# Designing a minibinder for a Brachyspira nucleotidyltransferase substrate binding protein

The target was a nucleotidyltransferase substrate binding protein from Brachyspira.

Target sequence: MALNVETLEKSIKALEKSINVYYSYKEDENKDLIDTISLGVIHNFKIAYENSWKLMARWLDENISADTSHKTTKKGLLKLAGEYFLIDDVNMWIEFYNARDNILHIYSGTLFHEVLEYALKFPIYAEYFFKNLNEIGYSIK

Starting binder sequence: STLQNEILVRMRPHIPTKDAFKAFLDLLRRLRGDPDATPGEIRAEVRAFLAEHGDPDAVADLDDFFAEVDLSKFNN

In silico complex, binder last:
Amino acid sequence: MALNVETLEKSIKALEKSINVYYSYKEDENKDLIDTISLGVIHNFKIAYENSWKLMARWLDENISADTSHKTTKKGLLKLAGEYFLIDDVNMWIEFYNARDNILHIYSGTLFHEVLEYALKFPIYAEYFFKNLNEIGYSIK
Amino acid sequence: STLQNEILVRMRPHIPTKDAFKAFLDLLRRLRGDPDATPGEIRAEVRAFLAEHGDPDAVADLDDFFAEVDLSKFNN
Repeated sequence: MALNVETLEKSIKALEKSINVYYSYKEDENKDLIDTISLGVIHNFKIAYENSWKLMARWLDENISADTSHKTTKKGLLKLAGEYFLIDDVNMWIEFYNARDNILHIYSGTLFHEVLEYALKFPIYAEYFFKNLNEIGYSIK
Repeated sequence: STLQNEILVRMRPHIPTKDAFKAFLDLLRRLRGDPDATPGEIRAEVRAFLAEHGDPDAVADLDDFFAEVDLSKFNN
């Protein structure tokens, strides 16, 4: 198995673990503790999303054309990944892209909670992508 | 850049299900891994697959692809 596929799996598991911690403490009165845990979830979301996108780009470059990821926008690559059955819900993946892009601005009003909401949803979509990638025959030759 | 990749791109619209698409990818990867597979043999195997699993326009579009493609660019 390629090292990058294993890295994606590990990053999804790390995100899932941080989400479990978040739900264990979400009713805690200590706001600073919850905010710190939430930042950990957001960080793990960023990593899992970036790994997912890199593997989509690699698959498309290997199976369509070597310059595919170079010649497409971030959203365009997601649309193409949907066309080739790597992901099912392209619109939701575009929302994850927007949330990931907004991480730099999470202290601007309501963006923190908005990004956190997407981070909490992401593991289901990332796991489905990981499953599709394995079923469609991702291999290094 | 390979013949099989160009076939994949051209034929994608004619393959309506994920299961058929997965099987098509497996076929193209096997053909890509076979150093003895000629363009004629690749065409014949892909045509047989599309006749069984593709939409009604698949085989005609494959024939058009092979009429259009410059096969000399894949000999290197």

All structures and binding effects described here were computed, and none has been tested by experiment.

1. The first candidate made the mutations K22E and L25V in the binder's second helix, and predicted binding was much weaker. K22 had hydrogen-bonded to the backbone of target E135, while L25 had rested against target W59 and I136. The candidate could not be placed reliably, but glutamate may have repelled E135, and the shorter valine may have fallen short of the hydrophobic pair. The starting design remained the running best.

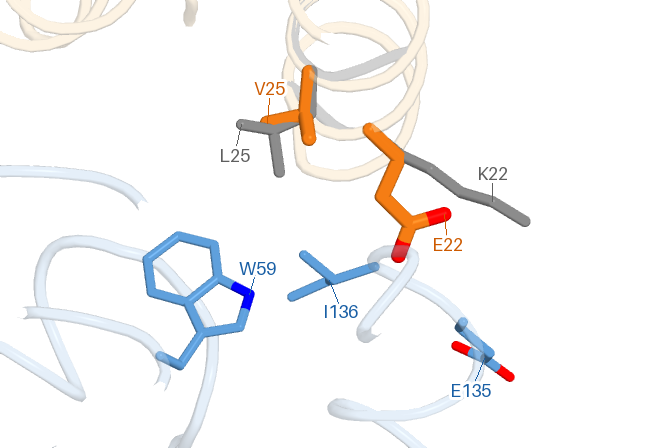
L25V and K22E are overlaid on the earlier pose near target W59, E135 and I136, with old side chains in gray, new ones in orange and target residues in blue. Here and below, any dashes link polar atoms that lie close in one sampled model; the discussion ignores those that don't recur across predictions.

2. With V9K in the first helix and K18P in the second, predicted binding was about the same. The binder, however, sat differently. Position 9 left target I64, and its new lysine formed a hydrogen bond to target N132 and a salt bridge with E135. Those bonds had belonged to K18, whose proline replacement made no lasting contact, so one lysine may have compensated for the other. Neither mutation was kept.

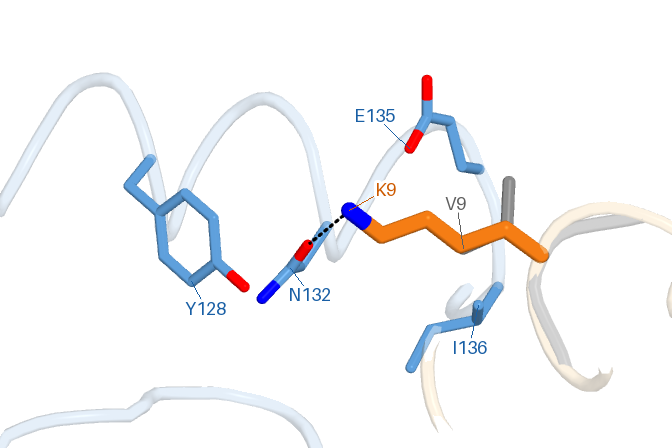
V9K is shown near target Y128, N132, E135 and I136, with the old binder overlaid on the new pose.

3. Combining R12E, K22L and R29Q weakened predicted binding sharply. In the first helix, R12 had hydrogen-bonded to the backbone of target E83 and lain against Y84 and F85. In the second, K22 and R29 had bonded to the target backbone at E135 and I136, respectively. No dependable pose emerged, perhaps because glutamate and leucine side chains cannot donate such bonds and glutamine has less reach than arginine. All three were discarded.

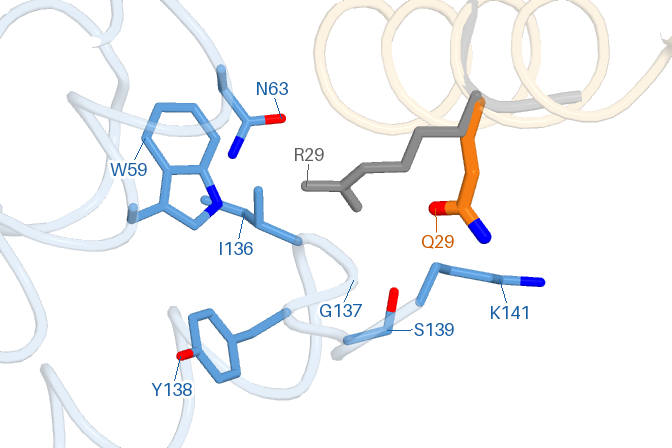
R29Q is overlaid on the earlier pose beside target W59, N63, I136 and G137.

4. R12K, P16F and R29M together gave much weaker predicted binding and were dropped. P16, in a binder loop, had only grazed target F85, whereas both arginines had bonded to the target backbone. Lysine keeps the charge but lacks arginine's flat, hydrogen-bonding head, and methionine offers no side-chain donor. Either loss could have mattered, though the complex was too uncertain to tell.

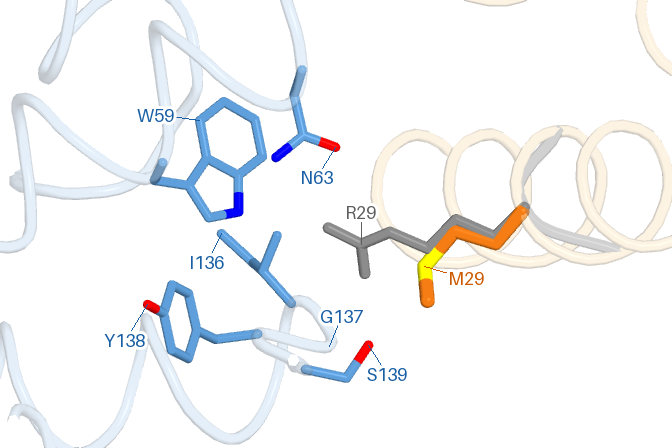
R29M is overlaid on the earlier pose near target N63, I136, G137 and Y138.

5. Q4Y in the first helix and T17S in the loop after it made predicted binding stronger. Position 4 had no consistent target contact before or after, and serine brushed target F85 as lightly as threonine had. The contacts therefore did not explain the gain. This candidate became the running best, carrying both mutations forward.

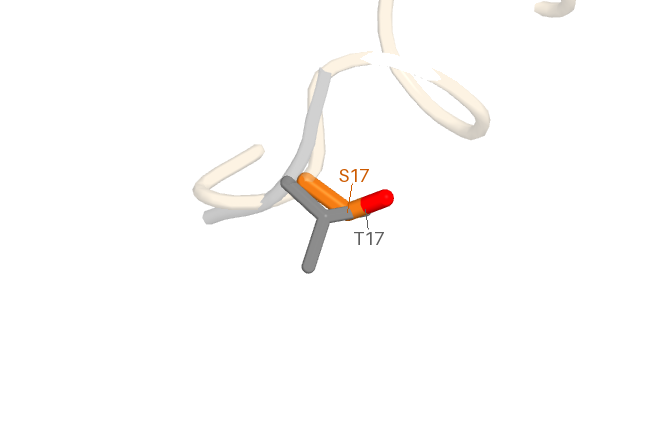
T17S is shown with no target residue close enough to be drawn.

6. The next candidate added K18G and L25V, and its predicted binding was far weaker than that of the running best. K18 had touched target F85 and bonded to N132 and E135, while L25 had lightly met target W59 and I136. The new complex was unreliable, but glycine removes the entire side chain and can loosen a helix. L25V had now appeared in two large losses, though never alone. Both mutations were rejected.

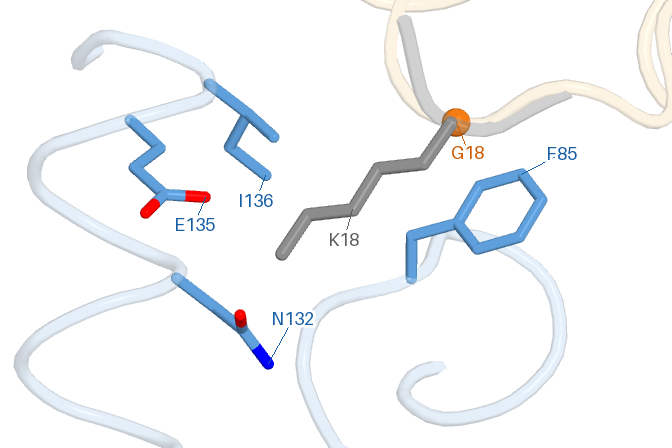
K18G is overlaid on the earlier pose beside target F85, N132, E135 and I136.

7. After I15L in the loop and F21P in the second helix, predicted binding was much weaker. I15 had only skimmed target F85, but F21 had nestled among the target's aromatic W59, Y84 and F85. Proline probably both gave up that packing and distorted the helix, although its effect was not isolated. The candidate found no convincing pose and was set aside.

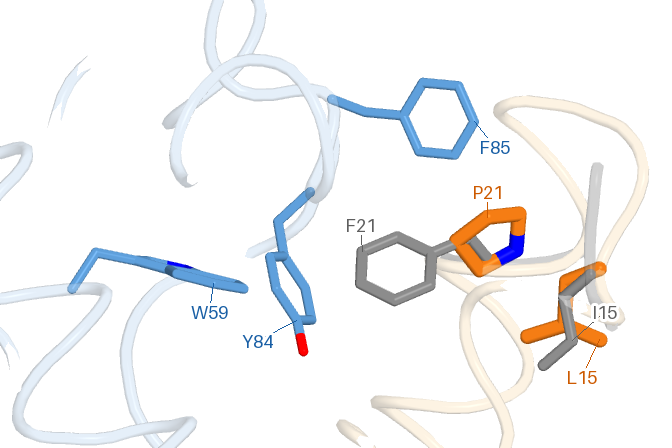
F21P and I15L are overlaid on the earlier pose near target W59, Y84 and F85.

8. K18I with R29K weakened predicted binding. Isoleucine still touched target F85 but lost the bonds to N132 and E135. K29 preserved the hydrogen bond to the backbone of target I136 while giving up contact with G137 and I140. Binder F21 also lost touch with target W59. A new salt bridge from binder K22 to target E135 apparently did not make up the difference, and the running best stood.

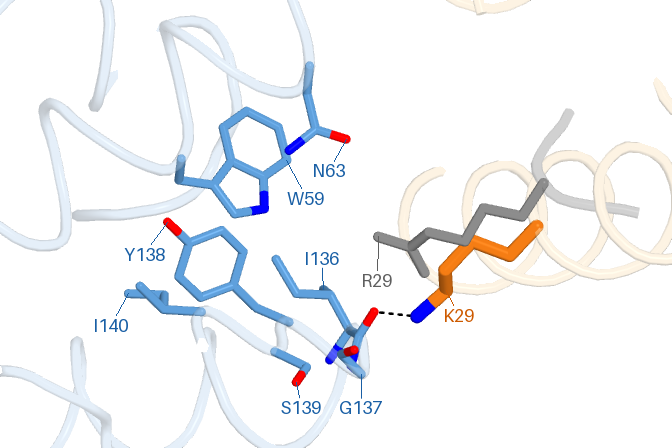
R29K is shown beside target W59, I136, G137 and I140.

9. L8Y, R29I and R32N produced a large drop in predicted binding. In the first helix, L8 had lain against target N63 and Y84. In the second, R29 had engaged target I136, G137 and I140, and R32 had also reached I140. With no trustworthy new pose, the cause was uncertain: tyrosine may have crowded its site, or the shorter replacements for arginine may have released the target loop. None was retained.

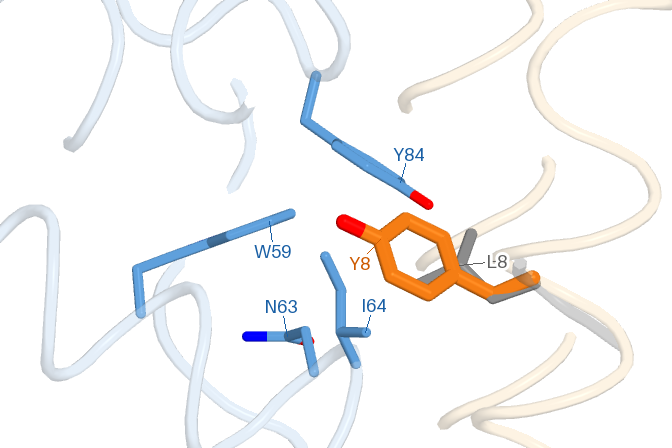
L8Y is overlaid on the earlier pose among target W59, N63, I64 and Y84.

10. When V9F and R12N were made in the first helix, predicted binding became weaker. The pose changed, taking position 9 from target I64 to N132, E135 and I136. Binder N12 touched target I136, in place of arginine's backbone bond to E83 and its contacts with Y84 and F85. The new packing seemed a poor trade for the old, and both mutations were left behind.

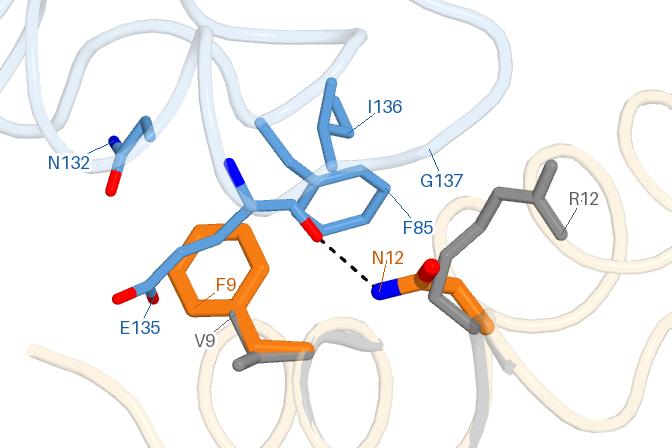
R12N and V9F are shown near target F85, N132, E135 and I136, with the old binder overlaid on the new pose.

11. Pairing P16K with K18F strengthened predicted binding. Position 16 still only grazed target F85. F18 gave up lysine's hydrogen bond and salt bridge but spread against target F85, N132, E135 and I136, suggesting that a broad ring suited this partly hydrophobic patch. Elsewhere, binder N5 gained a hydrogen bond to the backbone of target N63, and binder R12 traded packing against target F85 for E83. Both mutations joined the running best.

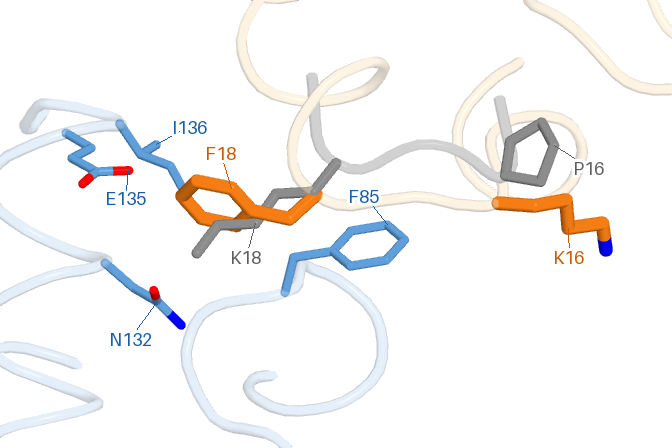
K18F and P16K are shown with target F85, N132, E135 and I136.

12. A candidate carrying N5Q, F21L and F49A had stronger predicted binding. The longer Q5 moved its backbone hydrogen bond from target N63 to E62 and reached I64 and I140. L21 kept phenylalanine's contacts with target Y84, F85 and I136 but lost W59, which binder L25 now met more closely. Binder R29 gained contact with target G137, while position 49, in the third helix, stayed off the interface. Glutamine's reach may have helped, but the three mutations were tested and kept as a set.

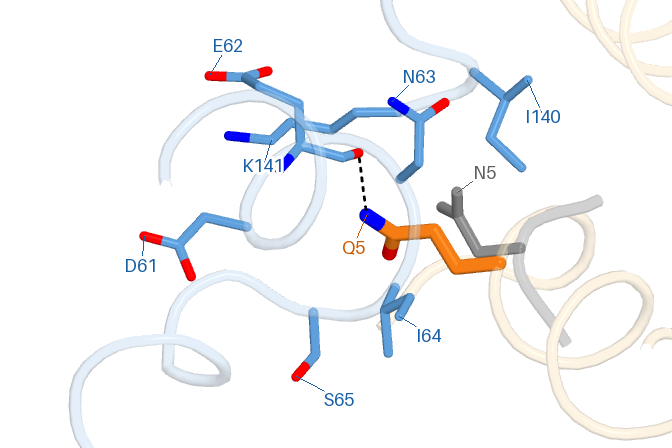
N5Q is shown beside target E62, N63, I64 and I140.

13. E45R in the third helix, with K73A and N76Q in the binder's tail, led to stronger predicted binding. None of these positions made steady contact with the target before or after. Binder Y4 and R29 did gain hydrogen bonds to target N63, with Y4 also settling against it, while R29 lost its packing against target G137. Any link to the mutations was presumably indirect. The candidate became the running best.

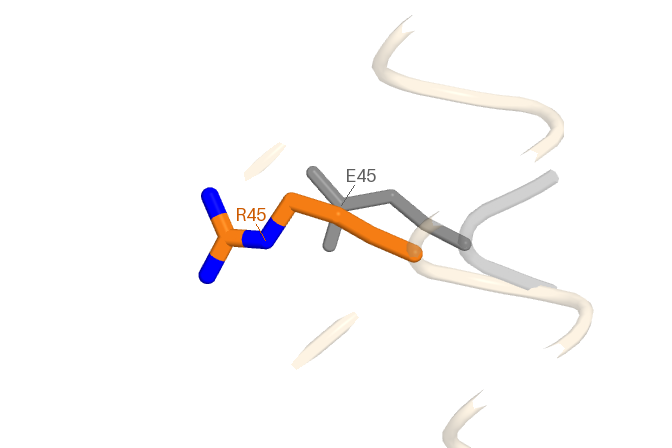
E45R is shown with no target residue near enough to be drawn.

14. With I15L, F18W and L21H, predicted binding was far weaker. I15 had been marginal to the interface, but F18 and L21 had shared target F85 and I136, with L21 also meeting Y84. Tryptophan may have been too bulky, and histidine too polar, for that surface. No reliable pose was available to check either idea, and the running best was unchanged.

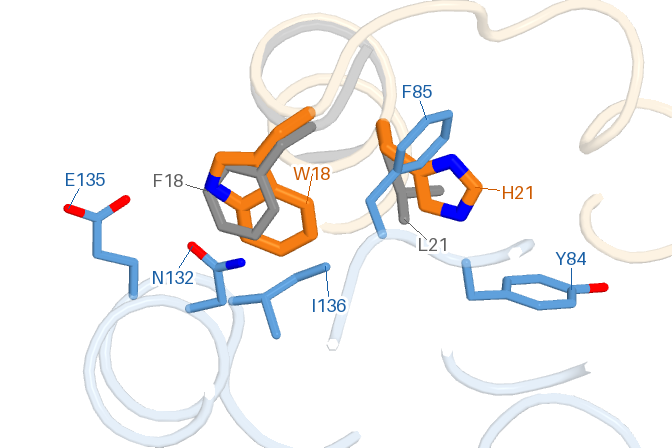
F18W and L21H are overlaid on the earlier pose near target Y84, F85, N132, E135 and I136.

15. K16A and K22G left predicted binding weaker. Position 16 continued to brush target F85, while position 22 lost its contact with target E135 and only skimmed I136. Binder Q5 gained a bond to the backbone of target D61, and binder R12 shifted its packing from target E83 to F85. Glycine may have cost both surface contact and helix stability. Neither mutation was carried forward.

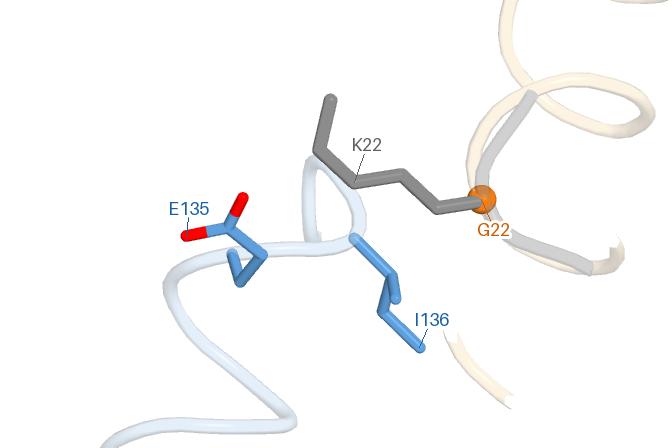
K22G is shown beside target E135 and I136.

16. Q5I together with F18H made predicted binding much weaker. Q5 had bonded to the backbone of target E62 and lain along N63 and I64, while F18 had covered the patch around target F85 and I136. Isoleucine's side chain cannot make that bond, and histidine is smaller and more polar than phenylalanine. Either could explain the loss, though the candidate could not be placed with confidence. It was discarded.

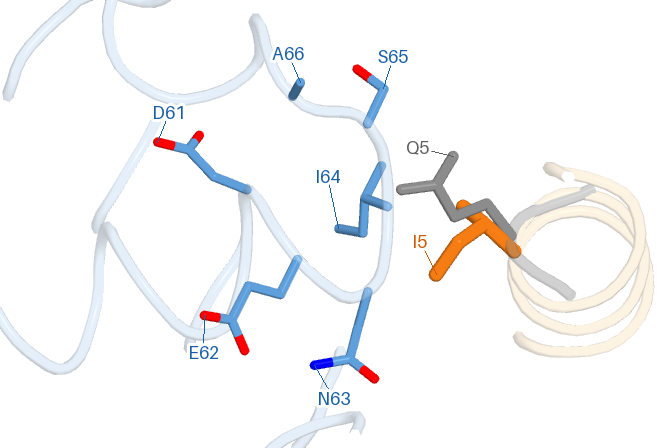
Q5I is overlaid on the earlier pose near target E62, N63 and I64.

The best design overall was candidate 13, which carried Q4Y, N5Q, P16K, T17S, K18F, F21L, E45R, F49A, K73A and N76Q. Its predicted binding was much stronger than that of the starting design, and its interface was modeled with confidence.

Final binder sequence: STLYQEILVRMRPHIKSFDALKAFLDLLRRLRGDPDATPGEIRARVRAALAEHGDPDAVADLDDFFAEVDLSAFNQ

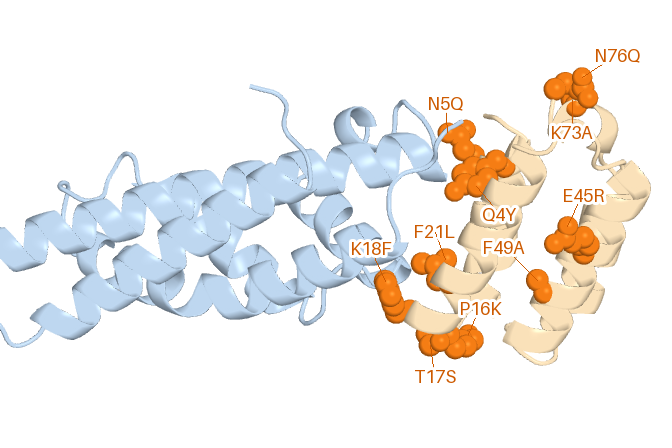
The whole final complex is shown with the target in pale blue, the binder in pale orange and the side chains that differ from the start as orange spheres.

Against this target, the predictions favored a hydrophobic center supplied by the binder's second helix. Phenylalanine at 18 covered target F85, N132, E135 and I136, leucine at 21 met target Y84, F85 and I136, and leucine at 25 spanned target W59 and I136. From the first helix, the aliphatic L8 and V9 extended this surface to target N63, Y84 and I64.

Around that center, they favored long side chains able to donate hydrogen bonds, mostly to the target's backbone. Binder Q5 reached the backbone of target E62, R12 that of E83, R29 that of I136 and G137, and R32 that of K141. Binder Y4 and R29 also bonded to target N63, and binder K22 rested against target E135.

Since every candidate combined mutations, the lessons on what to avoid remained inferences. Predicted binding was weaker whenever binder R12, K22 or R29 was replaced, or L25 was shortened to valine. It also fell in candidates with proline or histidine at 21, or with glycine, isoleucine, tryptophan or histidine at 18. Proline at 18 was tolerated alongside V9K, but in a different pose. Overall, the predictions favored keeping the interface arginines and filling the center with phenylalanine and leucine.